Engineering a Minibinder Against a Tetratricopeptide Repeat Protein

The target was a tetratricopeptide repeat protein from Pseudomonadota, or possibly one domain of it. Its binding site was a largely helical surface with a short stretch of loop, rich in charged and polar side chains.

Target sequence: MRPSFILLLLLTLLAGCETVQKGVDHITDSLDFEKARAKAQESALPTAEARLKSGIAQYEEGNYALAQRTLQGSLAEGLVSRTDQARAYKYLAFIYCVTDRIAQCRQEFSNALSADPKFTLTAAEAGHPTWGPVFRSVSNRR

Starting binder, 63 residues: NSSKEEIERLQKATFDTLKNIRYVLDKLARESKSPKVRETAEAMLPVADEVLDTADKIFDALA

Folding the sequences together gives this model.
């Protein structure tokens, strides 16, 4: 029996019956289901930029261990813009500084400036007693 | 001063390497299909953190 006959038989079976009419109703339901499933799958596999937003929110909630992991993940997956890369490095520096990891805080500010040479802290951020002096030491060397 | 520049280059290389190692361990601990790989990676995470903390204190003292 040659594979061509098997393929032809399978195509005939798939095209037979009332499949077209039932297929239109199923396509309509399947399209709504596929849109919902695609949206759920998209939400379950967040982009690097979505991870950045989540990591910032976790930092603001005081969950520093989770925020650190989420922010590191966003950088590893590849943030597109230099501004977003520097933001990820900034919040990592904040975490490292407030958890007494000063050399890592310094390195992440250096990484932020390497990613985006225009990176700076806002006036409110720059006044922070822990990371403010650390950032100034890094930025003054540049 | 050239020794200060050398320390800064060493610091960057050290933290970049250790953070990448920790990232791989964390990913394996969460996502590996092998239970033995997950268990081993979980056990290694505290060791990686201890090395990072030690490196942090050394480079902060050298700063």
């Amino acid at each position: 029996m040659r594979p061509s006959f098997i393929l032809l038989l399978l195509l005939t079976l798939l095209a037979g019956c009332e499949t077209v009419q039932k297929g239109v109703d199923h396509i309509t339901d399947s399209l709504d289901f596929e849109k919902a499933r695609a949206k759920a799958q998209e939400s379950a596999l967040p982009t690097a930029e979505a991870r950045l937003k989540s990591g910032i929110a976790q930092y603001e909630e005081g969950n520093y261990a989770l925020a650190q992991r989420t922010l590191q993940g966003s950088l590893a997956e590849g943030l597109v813009s230099r501004t977003d890369q520097a933001r990820a490095y900034k919040y990592l520096a904040f975490i490292y500084c407030v958890t007494d990891r000063i050399a890592q805080c310094r390195q992440e500010f250096s990484n932020a400036l390497s990613a985006d040479p225009k990176f700076t802290l806002t006036a409110a951020e720059a006044g922070h007693p822990t990371w403010g002096p650390v950032f100034r030491s890094v930025s003054n060397r540049r | 001063n050239s020794s200060k520049e050398e320390i800064e280059r060493l610091q960057k290389a050290t933290f970049d390497t250790l953070k990448n190692i920790r990232y791989v361990l964390d990913k394996l601990a969460r996502e590996s299909k092998s239970p033995k790989v997950r268990e081993t990676a979980e056990a290694m995470l505290p060791v990686a953190d201890e090395v990072l903390d030690t490196a942090d204190k050394i480079f902060d003292a050298l700063a």

All structures and binding outcomes described here were computed rather than measured. Each mutant was made from, and compared with, the best design so far, called the baseline.

1. Modeling suggested that, upon D49W, the binder lost much of its affinity for the target. Asp49, in binder helix 2, had made no steady contact, yet the mutant could not be placed reliably on the target. No lost contact explained the result, and the starting design remained the baseline.

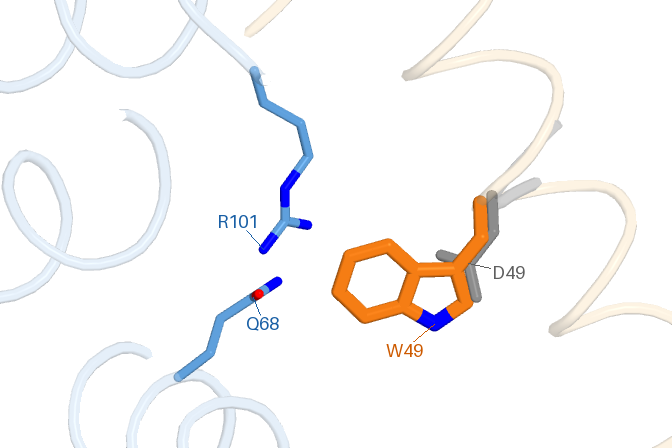
D49W overlaid on the baseline pose near target Gln68 and Arg101, with the old side chain gray, the new one orange and target residues blue. In every panel, a dashed line is a polar contact in that particular model; the text counts only contacts that most of the models share.

2. There was reason to expect that D56E+D60A made binding much weaker. In helix 2, binder Asp56 had hydrogen-bonded to the backbone of target Ile102, Ala103 and Gln104, while Asp60 had formed a salt bridge with target Arg106. Lengthening one acidic side chain or removing the other could each have explained the lack of a convincing bound pose. Neither swap was kept.

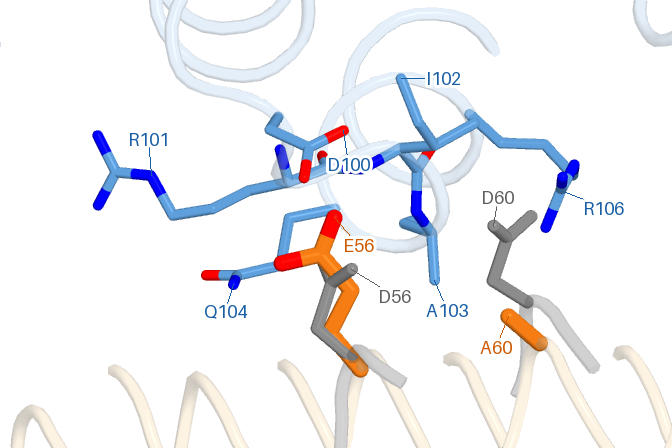
D56E+D60A overlaid on the baseline pose, with target Asp100 through Gln104 and Arg106.

3. The takeaway for K19R+L28A was that predicted binding improved. In helix 1, Arg19 preserved the salt bridge that Lys19 had made with target Glu108, and position 28 made no lasting target contact before or after. Arginine's broad guanidinium group may have paired better with the carboxylate, but neither swap was tested alone. Both entered the baseline.

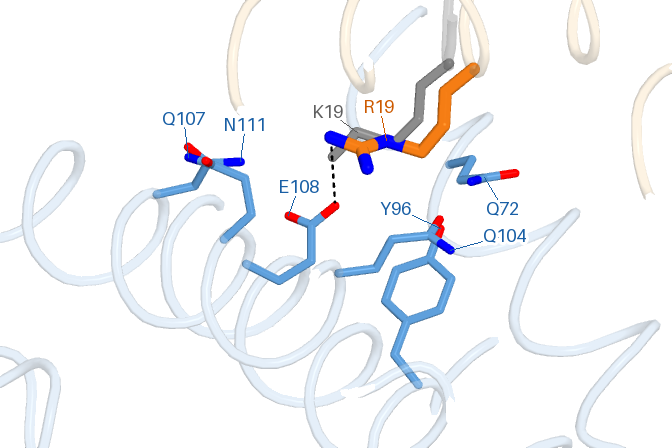
K19R, with target residues including Gln72, Gln104 and Glu108.

4. Against the target, L45F+D49W was predicted to make for a far worse binder. Neither original helix 2 residue had steadily touched the target, and the mutant had no well-defined placement. Two large aromatic rings may have crowded their surroundings, though the contacts offered no explanation. The baseline stood.

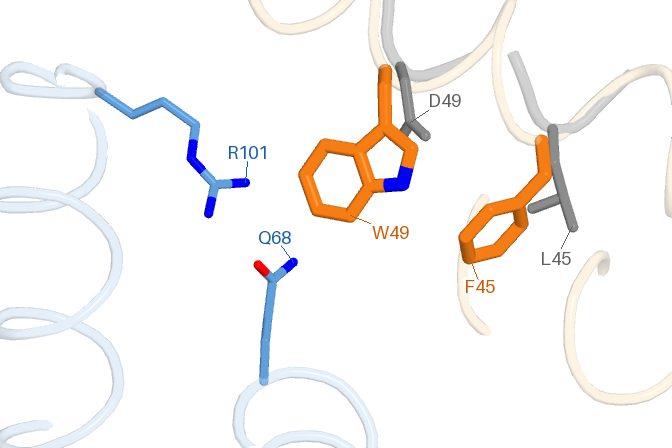
L45F+D49W overlaid on the baseline pose, with target Gln68 and Arg101.

5. Modeling suggested that, upon D49W alone, the current baseline lost a great deal of affinity. Again no credible complex emerged. Tryptophan at position 49 was thus unfavorable in both backgrounds, and could account for the preceding result without any contribution from L45F. The swap was discarded.

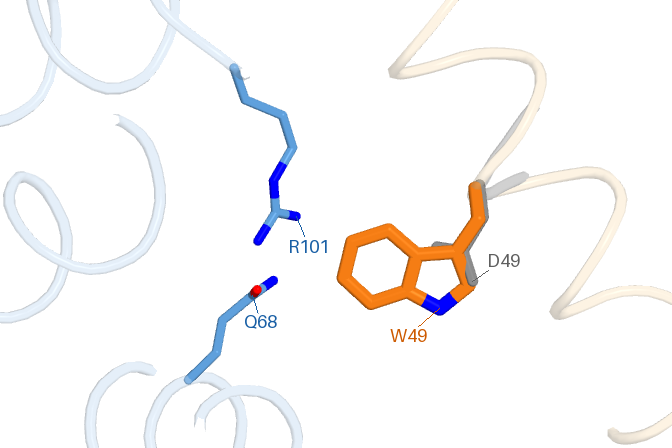
D49W overlaid on the baseline pose, beside target Gln68 and Arg101.

6. There was reason to expect that D60A made binding much weaker. Binder Asp60 had rested against target Ile102 and paired with Arg106. Alanine has neither the charge nor the reach for that salt bridge, which probably explained why the binding mode became uncertain even with Asp56 intact. Asp60 was retained.

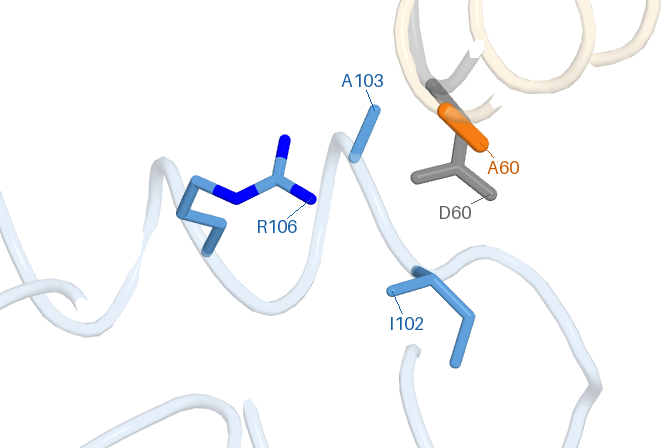
D60A, with target Ile102, Ala103 and Arg106.

7. For F15T, the takeaway was that predicted binding deteriorated sharply. Phe15, in binder helix 1, had laid its ring against target Ala103 and Gln104. The small, branched threonine presumably could not cover that surface, and it is also less suited to a helix. The mutant lacked a dependable pose and was set aside.

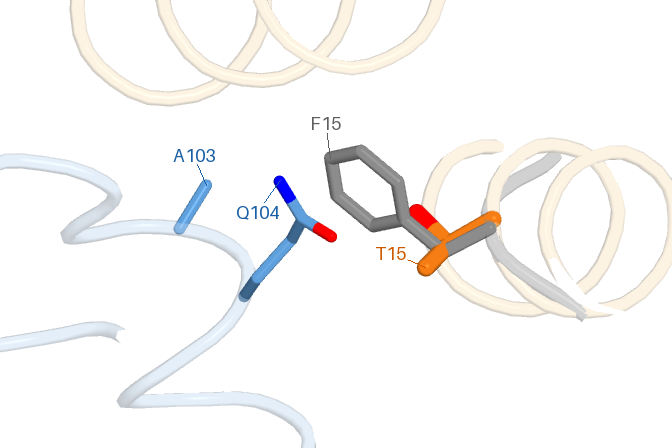
F15T overlaid on the baseline pose, with target Ala103 and Gln104.

8. Against the target, Q11K+F15Y made for a far worse binder in the predictions. Binder Gln11 had hydrogen-bonded to the backbone of target Ala103, beside the surface covered by Phe15. Either lysine's charge or tyrosine's added hydroxyl might have disturbed this patch, but the mutant gave no trustworthy structure to tell them apart. Both swaps were dropped.

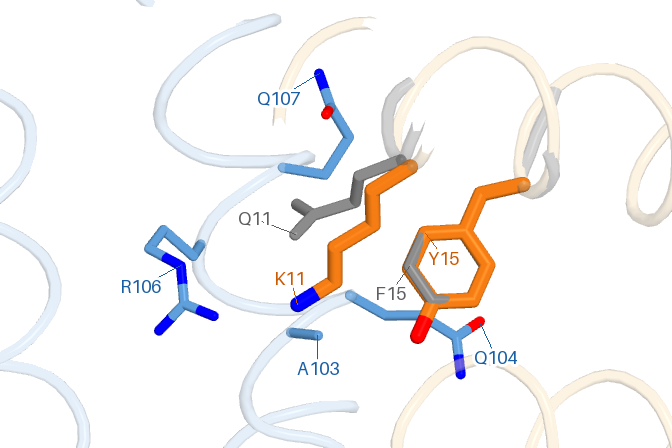
Q11K+F15Y overlaid on the baseline pose, with target Ala103, Gln104, Arg106 and Gln107.

9. Modeling suggested that, upon Q11K+Y23D, the binder lost much of its affinity. Gln11 was again replaced, this time with Tyr23, which had only grazed target Gly73 and Ala76 from further along helix 1. No clear pose resulted. Lysine near target Arg106 was a plausible cause shared with the previous mutant, although Q11K was never isolated. The baseline was unchanged.

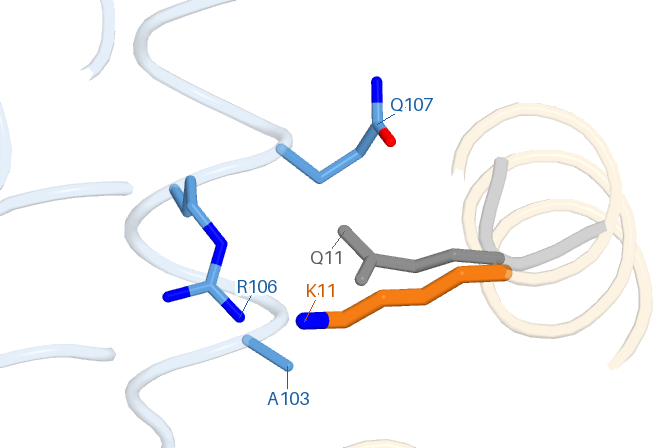
Q11K overlaid on the baseline pose, with target Ala103, Arg106 and Gln107.

10. There was reason to expect that F59W made binding far weaker. Phe59, in binder helix 2, had made only glancing contact with target Ala103 and Arg106. Light contact need not mean spare room, and the larger indole may not have fitted there. The complex became poorly defined, and Phe59 stayed.

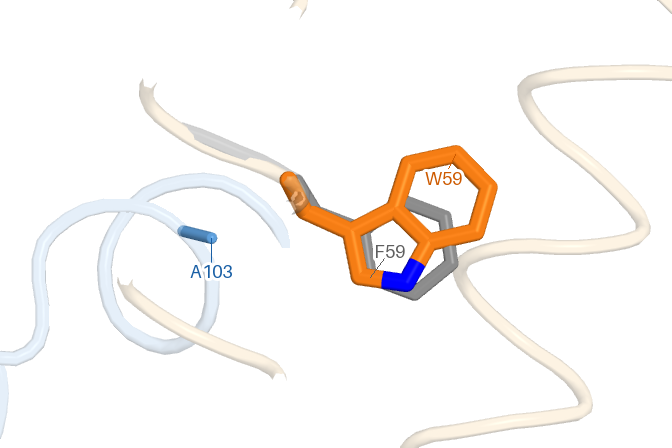
F59W overlaid on the baseline pose, with target Ala103.

11. The takeaway for D56I was a steep fall in predicted binding. Binder Asp56 had lain against target Arg101 and Ala103 and hydrogen-bonded to the backbone of Ile102 through Gln104, as well as to the Gln104 side chain. Those three residues begin a helix, where exposed backbone amides favor a capping carboxylate. Isoleucine's side chain cannot accept hydrogen bonds, a likely reason that no reliable pose remained. The swap was rejected.

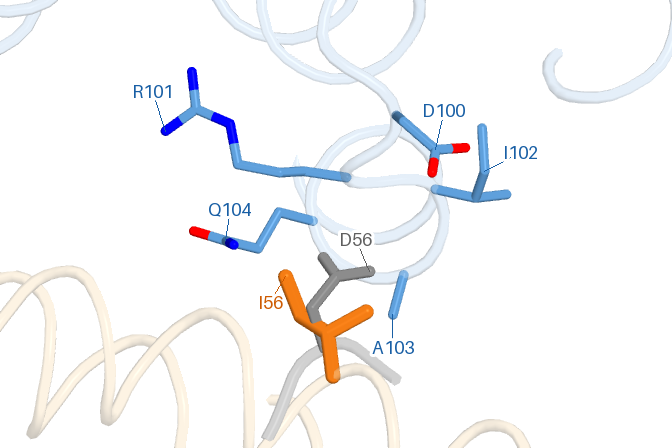
D56I overlaid on the baseline pose, with target Asp100 through Gln104.

12. Against the target, R22F was predicted to make for a far better binder. Arg22, in helix 1, had no steady target partner, and Phe22 merely brushed target Gln68 and Gln72, but the pose shifted. Binder Phe15 gained packing against target Gln107, Arg19 against target Gln72, and Tyr23 against target Gly73. In exchange, Gln11 lost its hydrogen bond to the target Ala103 backbone, Asp56 its bond to the target Gln104 side chain, and Asp60 its contact with target Ile102. The benefit seemed indirect: removing a positive charge near target Arg69 may have let helix 1 settle more closely. R22F joined the baseline.

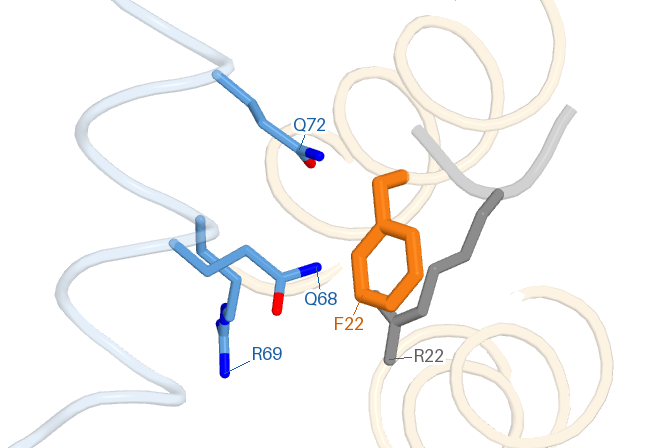
R22F, with target Gln68, Arg69 and Gln72.

13. Modeling suggested that, upon D49E, the binder lost affinity. In this baseline Asp49 formed a salt bridge with target Arg101. Glu49 kept it, and binder Lys57 gained another with target Asp100, so the contacts did not explain the decline. The longer side chain may have been costlier to hold in place. Asp49 was kept.

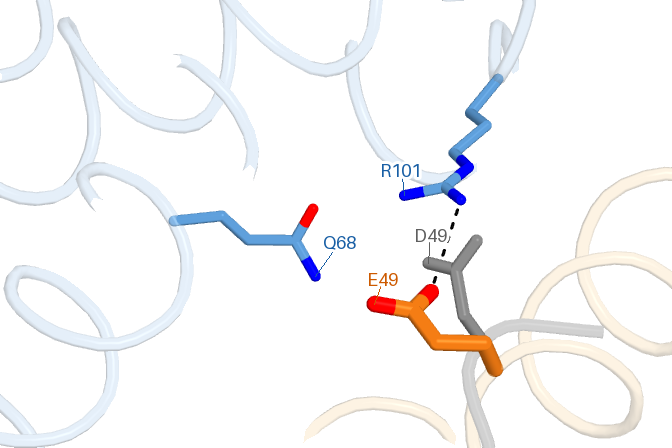
D49E, with target Gln68 and Arg101.

14. There was reason to expect that R19L+F59H made binding much weaker. Arg19 had leaned on target Gln72 and formed a salt bridge with Glu108, which leucine could not reproduce. Histidine also put a polar ring where Phe59 had skimmed target Ala103 and Arg106. Either swap might have left the pose so uncertain, and neither was carried forward.

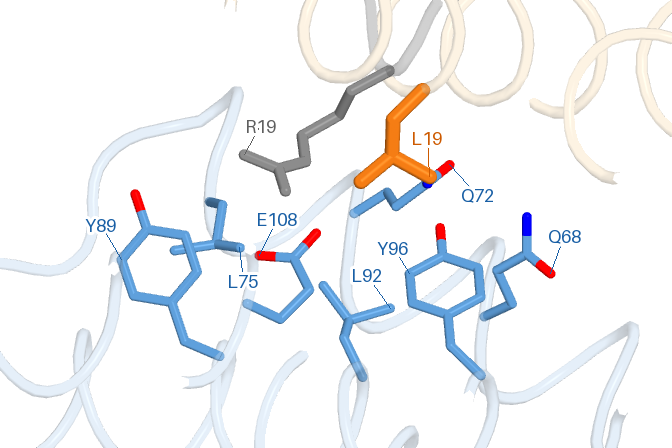
R19L overlaid on the baseline pose, with target residues including Gln72, Leu92 and Glu108.

15. For Y23R+D56E, the takeaway was that predicted binding deteriorated greatly. Binder Tyr23 had covered target Gly73, Ala76 and Glu77, a patch whose small residues probably suited a flat ring better than a flexible charge. Glutamate at binder position 56 may also have overshot the target backbone that aspartate reached. The effects could not be separated, no convincing complex formed, and the baseline held.

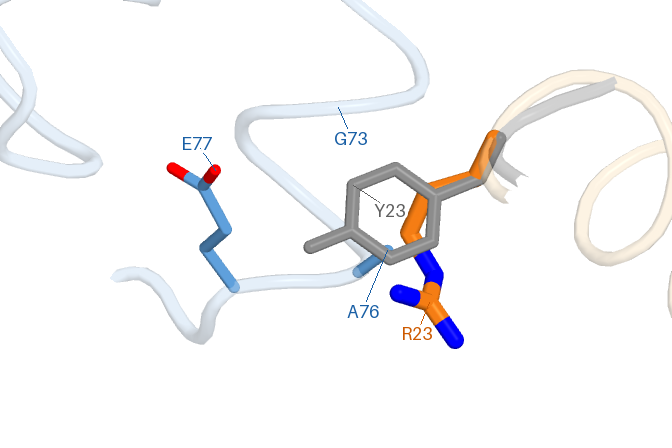
Y23R overlaid on the baseline pose, with target Gly73, Ala76 and Glu77.

16. Against the target, R19Y was expected to make for a far worse binder. Tyrosine offered bulk to set against target Gln72 but no positive charge for Glu108, and the mutant could not be positioned with confidence. Together with the lysine, arginine and leucine variants, this suggested that position 19 needed a cation. Arg19 remained.

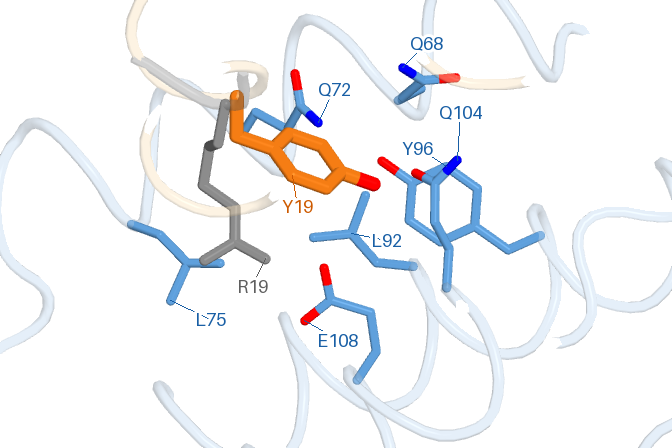
R19Y overlaid on the baseline pose, with target residues including Gln72, Tyr96 and Glu108.

The best design overall carried K19R+R22F+L28A. It was predicted to bind far better than the starting design, through a confidently modeled interface.

Final sequence: NSSKEEIERLQKATFDTLRNIFYVLDKAARESKSPKVRETAEAMLPVADEVLDTADKIFDALA

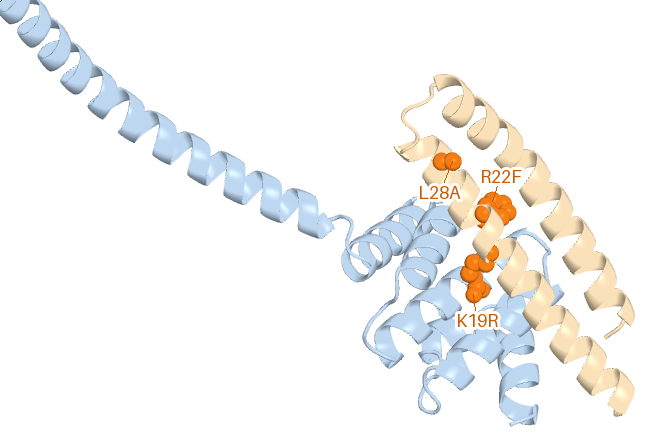
The final complex, with the target pale blue, the binder pale orange and the side chains changed by K19R+R22F+L28A as orange spheres.

For this target, the predictions favored an acidic face on binder helix 2. Asp56 capped the target helix beginning at Ile102, Asp60 paired with target Arg106, and Asp49 and Asp53 paired with target Arg101. On helix 1, they favored phenylalanine at position 15 against target Ala103, Gln104 and Gln107, a positive charge at 19 for target Glu108, and phenylalanine over arginine at 22. Tyr23 supplied further packing, though it was never varied alone. Salt bridges from binder Glu8 to target Arg141, and from binder Asp26 and Glu42 to target Arg69, were present but untested.

The predictions disfavored removing the charges at binder positions 19, 56 and 60, shrinking Phe15 to threonine, lengthening Asp49, and placing tryptophan at 49 or 59. Lysine at 11 and glutamate at 56 also warranted caution, although both appeared only in double mutants.